# A minibinder against an I9-family protein: reading the interface residue by residue

The most distinctive residue of this site is a tryptophan, the only one there: a broad aromatic side chain on a strand, sharing the surface with methionines and leucines. Nearby loops add aspartates and arginines, so the site asks for both greasy and charged partners.

The target is a protease inhibitor I9 family protein from *Micromonospora*, possibly one domain of it. The binder is a 70-residue helical minibinder. Every structure and every binding outcome here is calculated, not measured in a laboratory.

Target sequence: MEDSGDFLVWLHDEPTASPASDSPSTRLSVPATAVYRTWARGFGARLTTAQATSLAADPAVLDVVPDEPGRPAPYRRTTSSDRVADSYLVMLVPGTEPTNVVSELGVEPTGLYRISFSGFAARLTDRQLHRVRHSPVVTWVMDDITAGP

Starting binder sequence: SSKEDAEQQVMELNVLIAKVRSMEDKPAFRKAFNRTKKKAERVKNKYPDELKDSEDFKKFIKHLKEVGKQ

Predicted structure:
């Protein structure tokens, strides 16, 4: 198993003290195969395991994940006026225990669901939403909705 | 696509009924249940072909009936 694969490298969204030429891709002399800036900042690249490990340790890097089909998980907006601001419903592979997932991802759920589907509701920052959408057990994400007033 | 739209609506219904099931305040429960039921009727009317074989919609209907007995 050697040892290049395609990866997505997600960056922190804050302005850096460093110039743009001091980006993680430049420091490793790794050509980006794609650049992302609309929903999150990042790039795709072919990386060896060593390069991926080095990028995962880089303070400018939010996350390094394999670039697999179906990642990031789809995000679908509700048309309902009952949307809960900054809150999301996260759908999991059937049978996945949602308490294990929220613990591993470090998110605080506002709801856990096991009967009709496996999933959870949570208020998520943009960073958390990004991490959730790249988890291998997450199948899709929707806006959270309220059952009342 | 209309199939993807229907799937989204059915998942929203399943979330709504799960939230209704957990309500302890009886007036709030009844109001939320009735709103969920009305939404389900609109979804069924809007996507009849997409939903006729939908296992997720069948699950929703089963849960709606179970919650309605509470």
């Amino acid at each position: 198993m050697e040892d290049s694969g395609d990866f997505l490298v997600w960056l922190h969204d804050e302005p850096t003290a460093s110039p743009a030429s001091d980006s993680p891709s430049t420091r490793l002399s790794v050509p980006a195969t794609a650049v992302y800036r609309t929903w999150a900042r990042g790039f795709g690249a072919r990386l060896t395991t060593a390069q991926a490990t080095s990028l995962a340790a880089d303070p400018a890097v939010l996350d390094v994940v394999p670039d697999e089909p179906g990642r990031p998980a789809p995000y679908r907006r509700t048309t309902s006026s009952d949307r809960v601001a900054d809150s999301y419903l996260v759908m999991l592979v059937p049978g996945t225990e949602p308490t294990n997932v929220v613990s591993e991802l470090g998110v605080e759920p506002t709801g856990l669901y096991r009967i009709s589907f496996s999933g959870f509701a949570a208020r998520l920052t943009d960073r958390q939403l990004h991490r959730v959408r790249h988890s291998p057990v997450v199948t899709w994400v929707m806006d959270d909705i309220t059952a009342g007033p | 696509s209309s199939k993807e739209d229907a799937e989204q609506q059915v998942m929203e219904l399943n979330v709504l009924i799960a939230k209704v099931r957990s309500m302890e305040d009886k007036p709030a429960f009844r109001k939320a249940f009735n709103r969920t039921k009305k939404k389900a009727e609109r979804v069924k009317n809007k996507y009849p072909d997409e939903l006729k074989d939908s296992e997720d919609f069948k699950k929703f209907i089963k849960h709606l009936k179970e919650v309605g007995k509470q």

The tryptophan is Trp140, and in the starting model the binder's Met11 packs on it. Each variant below is built from the template, meaning the best design so far, and is compared with it. A variant predicted to bind better becomes the next template.

## Helix 1 by Tyr113 and Ser116, helix 2 by Asp82

Does binding survive p.Lys19Leu and p.Arg35Val, made together, intact? No, predicted binding falls a long way, and the starting design remains the template. There, Lys19 on helix 1 packs on the target's Tyr113, forms a salt bridge with Asp144 and hydrogen-bonds to the backbone of Ile145. Arg35 on helix 2 forms a salt bridge with Asp82 and hydrogen-bonds to the backbone of Ala147. The variant's model is too uncertain for its contacts to be read. Probably the loss of two positive charges facing aspartates matters, though the pair cannot be separated.

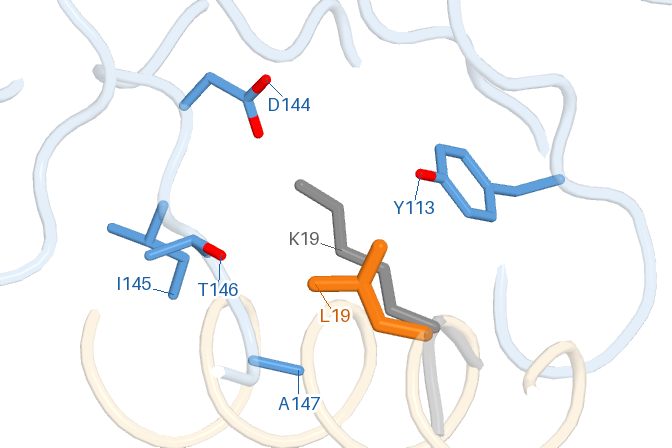
p.Lys19Leu laid onto the earlier design's pose, with the old side chain gray, the new one orange and the target's Tyr113, Asp144, Ile145, Thr146 and Ala147 blue. Here and below, any dashes link polar atoms that lie close in one sampled model; the text counts only contacts that most of the models share.

Honestly, is p.Asn14Gln with p.Ala18Ser bad news for binding? No, it is neutral news: predicted binding stays about level, and the template is unchanged. Both residues sit on helix 1. Asn14 packs on the target's Ser116 and hydrogen-bonds to it, while Gln14 only grazes it. Ser18 keeps the packing on Tyr113 that Ala18 has. The Ser116 contact may simply be worth little.

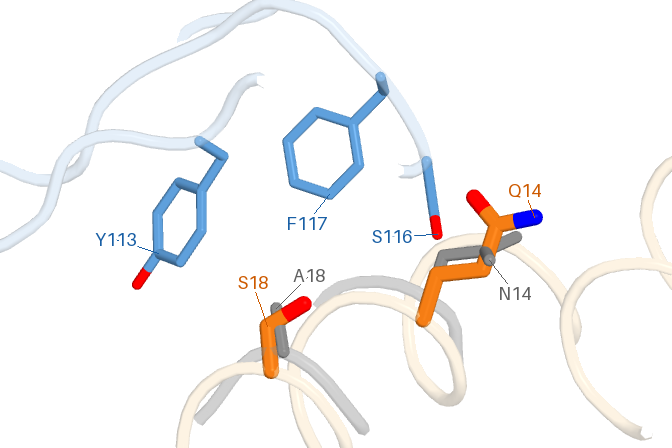
p.Asn14Gln and p.Ala18Ser beside the target's Tyr113, Ser116 and Phe117.

What happens to binding of the target when the binder carries p.Glu7Ile and p.Arg35Glu? Binding probably deteriorates, and the template stays. On helix 1, residue 7 goes from no steady contact to packing on Trp140. On helix 2, Glu35 loses both the salt bridge with Asp82 and the hydrogen bond to the backbone of Ala147. New contacts appear elsewhere: Glu4 forms a salt bridge with Arg76, Gln8 hydrogen-bonds to Trp140, and Lys31 packs on Pro149. They do not offset the decline, perhaps because a negative side chain now faces a negative aspartate.

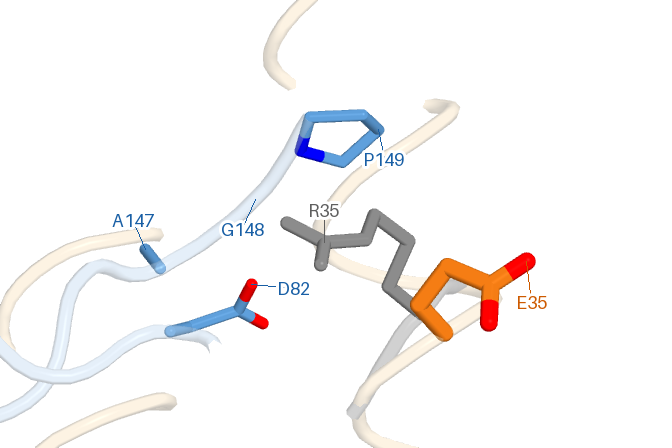
p.Arg35Glu beside the target's Asp82, Ala147, Gly148 and Pro149.

Determine whether binding rises after p.Leu16Ile and p.Arg35Tyr. No, it is predicted to fall, so the template holds its place. Ile16, on helix 1, packs on the target's Ile145 and Ala147 just as Leu16 does. Tyr35, on helix 2, hydrogen-bonds to Asp82 and packs on Ala147, Gly148 and Pro149, so it touches plenty. What it lacks is arginine's positive charge, which may be why the extra packing does not compensate. Ile16 could still contribute.

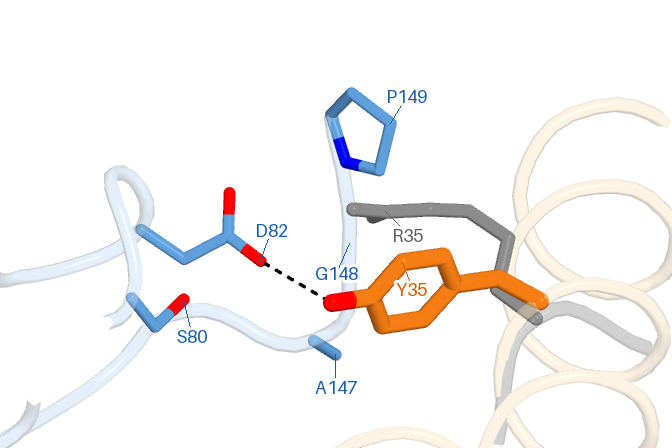
p.Arg35Tyr beside the target's Ser80, Asp82, Ala147, Gly148 and Pro149.

Assess whether the p.Arg21Pro variant is likely to gain or lose affinity for the target. It is likely to lose affinity, by prediction, and the template stays. Arg21, near the end of helix 1, has only a faint contact with Ile115, and Pro21 has none. The larger changes are elsewhere: Ala32 leaves Ala147, and Arg35 gives up its salt bridge with Asp82, packing on Ala147 and hydrogen-bonding to the backbone of Gly148 instead. Leu16 also gains packing on Thr146. Since proline fits poorly inside a helix, the replacement may disturb the binder's shape more than its contacts at position 21.

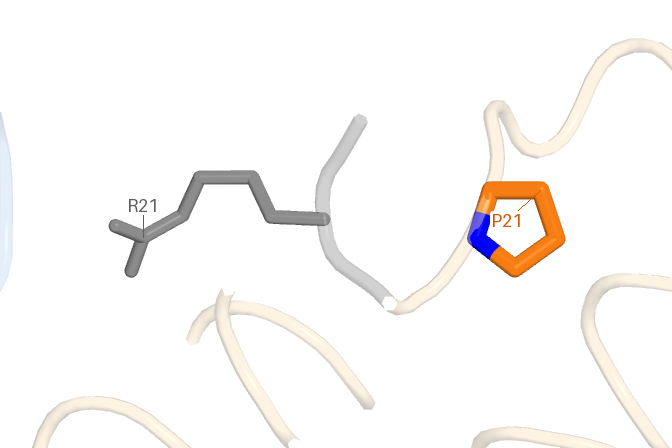
p.Arg21Pro, with the old binder laid onto the new pose and no target residue close enough to be drawn.

## The first half of helix 1, from Arg76 to Trp140

Does binding survive the joint replacements p.Glu4Arg and p.Met11Lys intact? No, it weakens greatly in the prediction, and the template is kept. Both residues are on helix 1. Glu4 makes slight contact with the target's Arg76, while Met11 packs on Met91, Phe117, Trp140 and Met142. The variant's pose is not reliable enough to show what replaces these contacts. A charged lysine is probably a poor match for such a greasy group, but Arg4, which brings a positive charge near Arg76, may share the blame.

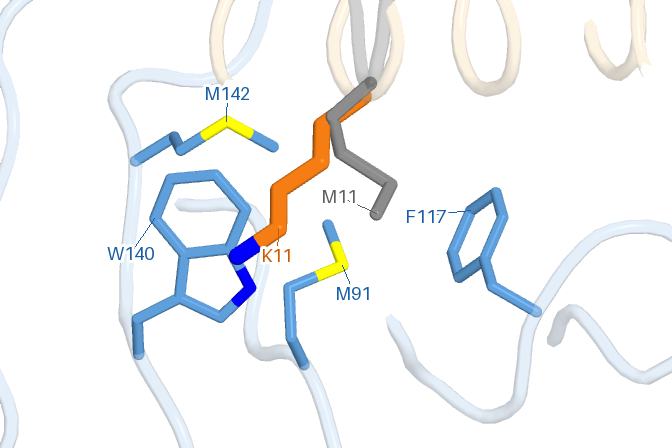
p.Met11Lys laid onto the earlier design's pose, beside the target's Met91, Phe117, Trp140 and Met142.

Is p.Glu4Asp, on its own, bad news for binding? No, it's neutral news, with predicted binding about the same and the template unchanged. The slight contact between Glu4 and Arg76 disappears with the shorter aspartate. So faint a touch probably carries little weight to begin with.

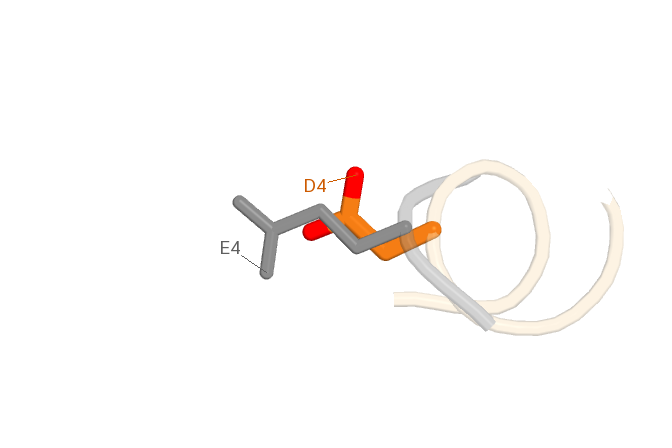
p.Glu4Asp, with no target residue close enough to be drawn.

What happens to binding when the binder carries p.Gln8Tyr and p.Arg35Asn? Binding probably deteriorates, and the template remains. On helix 1, Tyr8 keeps Gln8's packing on Arg76 and adds Trp140. On helix 2, Asn35 loses the salt bridge with Asp82 and the hydrogen bond to Ala147's backbone, keeping only light touches on Ala147, Gly148 and Pro149. Lys19 also trades its hydrogen bond to Ile145's backbone for one to Tyr113, and Lys31 gains packing on Pro149. The likelier cause is the short, uncharged asparagine, although Tyr8 is not cleared.

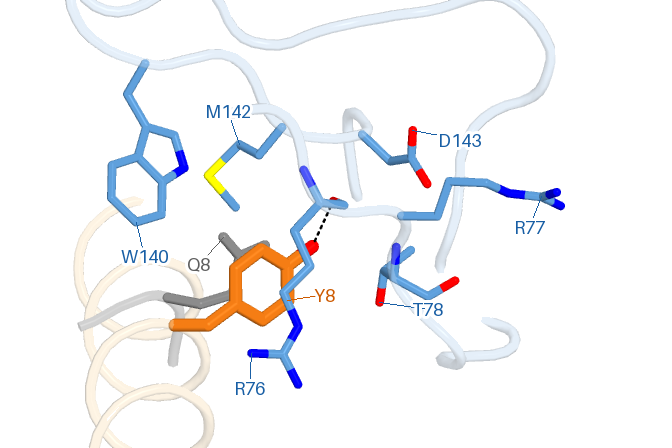
p.Gln8Tyr beside the target's Arg76, Arg77, Thr78, Trp140, Met142 and Asp143.

Determine whether binding rises after p.Gln9Lys and p.Lys39Ala. No, it stays flat in the prediction, and the template does not change. On helix 1, Lys9 hydrogen-bonds to the target's Thr79, which Gln9 only brushes. On helix 2, Ala39 loses a slight contact with Ser80. Both changes may be minor, or they may cancel out; the pair cannot tell us which.

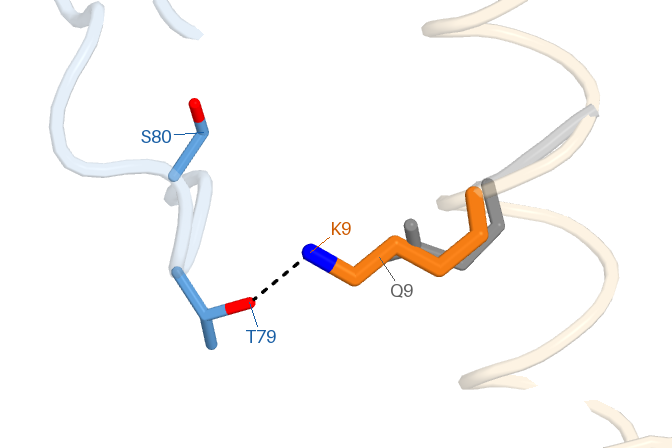
p.Gln9Lys beside the target's Thr79 and Ser80.

Assess whether the variant with p.Asn14Asp and p.Arg35His is likely to gain or lose affinity. It is likely to lose affinity, as modelled, and the template stays. Asp14, on helix 1, loses Asn14's packing and hydrogen bond with Ser116. His35, on helix 2, hydrogen-bonds to Asp82 and packs on Ala147 and Gly148, but the salt bridge is gone. Histidine is usually uncharged near neutral pH, which may make it a weak stand-in for arginine. Asp14's share is unknown.

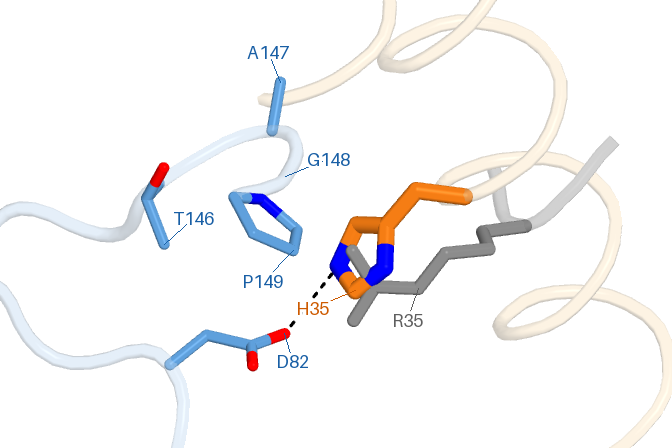
p.Arg35His beside the target's Asp82, Thr146, Ala147, Gly148 and Pro149.

Does binding survive p.Glu12Asp intact? No, predicted binding drops severely, and the template is retained. Glu12, on helix 1, hydrogen-bonds to the target's Thr78 and packs on Ile145. The variant's pose is too uncertain to show what Asp12 does. The charge is the same and this is the only replacement, so the shorter reach of aspartate is the natural suspect.

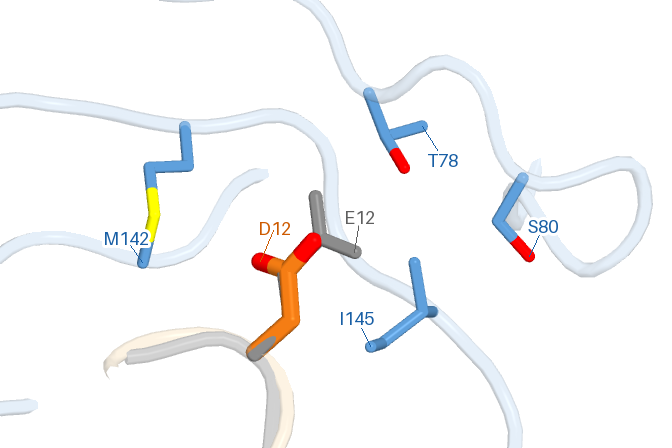
p.Glu12Asp laid onto the earlier design's pose, beside the target's Thr78, Ser80, Met142 and Ile145.

## Helix 2 by Pro149, and the end of helix 1

Is p.Lys31Trp bad news for binding? No, good news: predicted binding rises, and this variant becomes the template. Lys31, on helix 2, makes only slight contact with Pro149, whereas Trp31 packs on both Gly148 and Pro149. The broad aromatic side chain probably covers more of this loop than lysine does.

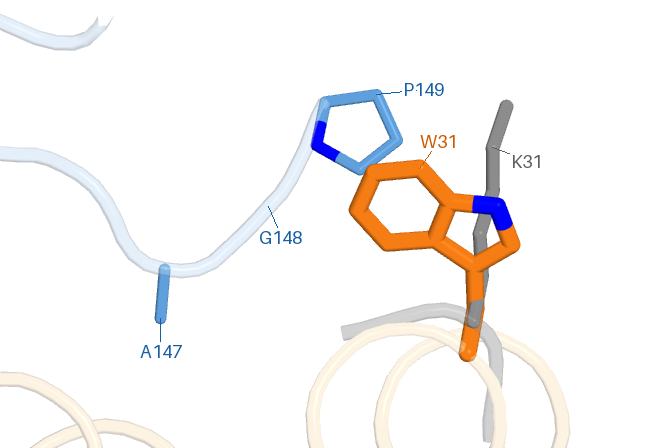
p.Lys31Trp beside the target's Ala147, Gly148 and Pro149.

What happens to binding when p.Ser22Glu and p.Asn45Lys are added? Binding probably improves, and by a large margin, so the variant becomes the template, with Trp31 still in place. Ser22, at the end of helix 1, has no steady contact. Glu22 packs on Tyr113, Arg114 and Ile115 and hydrogen-bonds to the backbone of Arg114 and Ile115. Residue 45, on helix 2, has no steady contact before or after.

Nearby, Val15 gains Met142, Leu16 gains Thr146 and Ala18 gains Phe117. In exchange, Glu4's backbone loses a hydrogen bond to Arg76, Gln8 leaves Arg76 and Met11 leaves Met91. The contacts point to Glu22, whose length and polarity suit this stretch, but no variant tests it without Lys45.

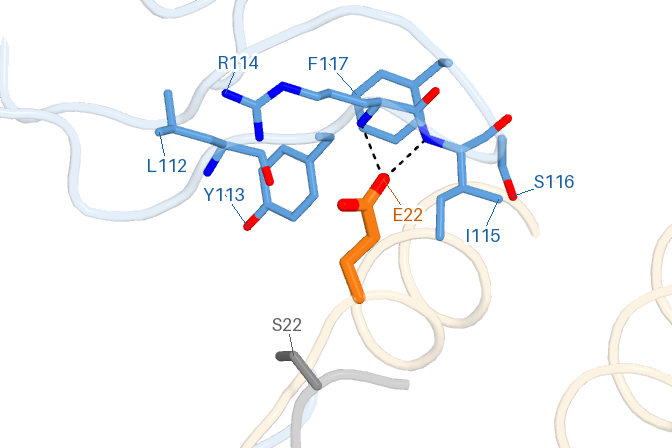
p.Ser22Glu beside the target's Leu112, Tyr113, Arg114, Ile115, Ser116 and Phe117.

Determine whether binding rises after p.Asn14Asp and p.Trp31Lys, the second of which restores the original lysine. Yes, it is predicted to rise, and the variant becomes the template. In the preceding template Asn14 has no steady contact, and neither does Asp14. Trp31 packs on Gly148 and Pro149, while Lys31 makes no steady contact at all. The contacts do not explain this gain, and the two replacements cannot be told apart.

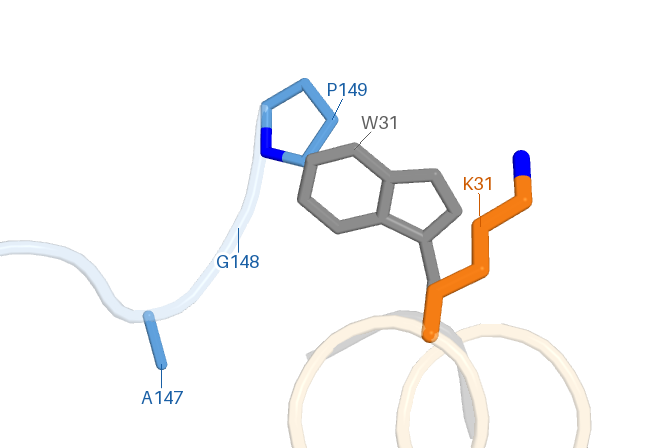
p.Trp31Lys beside the target's Ala147, Gly148 and Pro149.

## Leu16 and Lys19 by Ile145

Assess whether the p.Leu16Val variant is likely to gain or lose affinity. Likely neither; predicted affinity holds about level, and the template stays. Leu16, on helix 1, packs on Ile145, Thr146 and Ala147, and Val16 keeps the first and last of these. Next to it, Val15 swaps Ile145 for Met91. Valine is smaller but still greasy, which may be enough here.

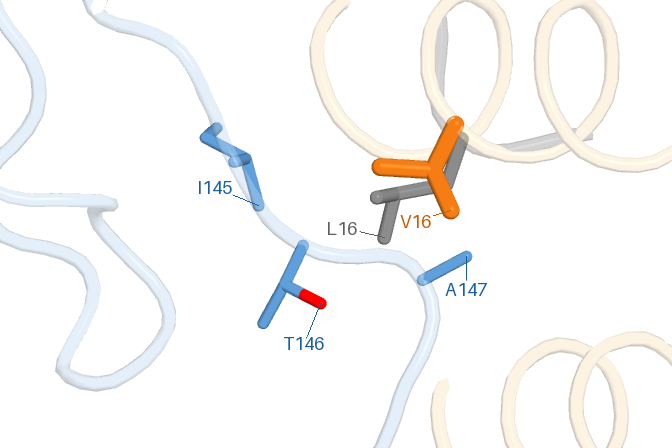
p.Leu16Val, with the old binder laid onto the new pose, beside the target's Ile145, Thr146 and Ala147.

Does binding survive p.Leu16Met and p.Lys19Met intact? No, it weakens greatly in the prediction, and the template is unchanged. Met16 packs only on Ile145. Met19 still packs on Tyr113 and adds Leu89, but the salt bridge with Asp144 and the hydrogen bond to Ile145's backbone are lost. Val15 again swaps Ile145 for Met91, and His63 on helix 4 loses its hydrogen bond to Ser116. Methionine has length but no charge, a plausible reason for the drop, though Met16 may add to it.

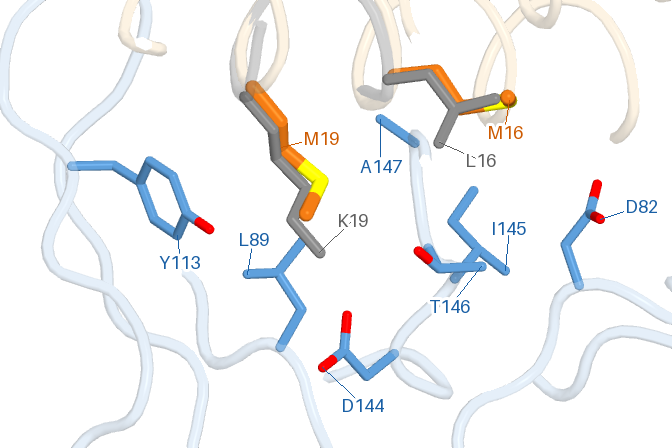
p.Lys19Met and p.Leu16Met beside the target's Asp82, Leu89, Tyr113, Asp144, Ile145, Thr146 and Ala147.

The best design overall is therefore the variant that brought in Asp14 and restored Lys31. It differs from the starting design by p.Asn14Asp, p.Ser22Glu and p.Asn45Lys, and its predicted binding is far better.

Final binder sequence: SSKEDAEQQVMELDVLIAKVREMEDKPAFRKAFNRTKKKAERVKKKYPDELKDSEDFKKFIKHLKEVGKQ

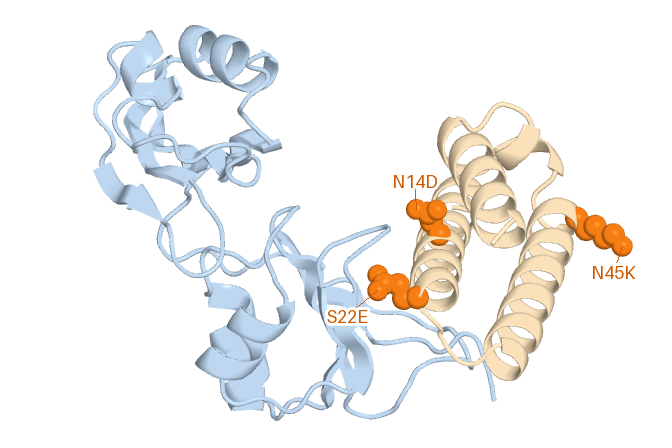
The whole final complex, with the target pale blue, the binder pale orange and the side chains that differ from the start shown as orange spheres.

## What this target wants from a binder

The predictions favor positive charge at two positions. Lys19 meets Asp144, and both variants with an uncharged residue there fall far. Arg35 meets Asp82, and valine, glutamate, tyrosine, asparagine and histidine all appear in variants that fall. Every one of these variants carries a second replacement, so the pattern is strong but not isolated.

Glu12 should keep its full length beside Thr78 and Ile145, since aspartate alone is costly. A glutamate at position 22 looks valuable by Tyr113, Arg114 and Ile115, with the reservation that it arrived alongside Lys45.

Greasy side chains suit positions 11 and 16. Met11 serves the surface around Trp140, and lysine there is best avoided, though it was tried only with Arg4. At position 16, valine alone is tolerated; isoleucine and methionine appear only in variants that also lose Arg35 or Lys19. Proline at position 21 is to be avoided.

Position 4 tolerates aspartate, and position 14 seems flexible, as its outcome varies with its partners. Position 31 remains open: tryptophan helps in the starting design, yet a later gain includes its removal. A replacement's value can depend on the template around it.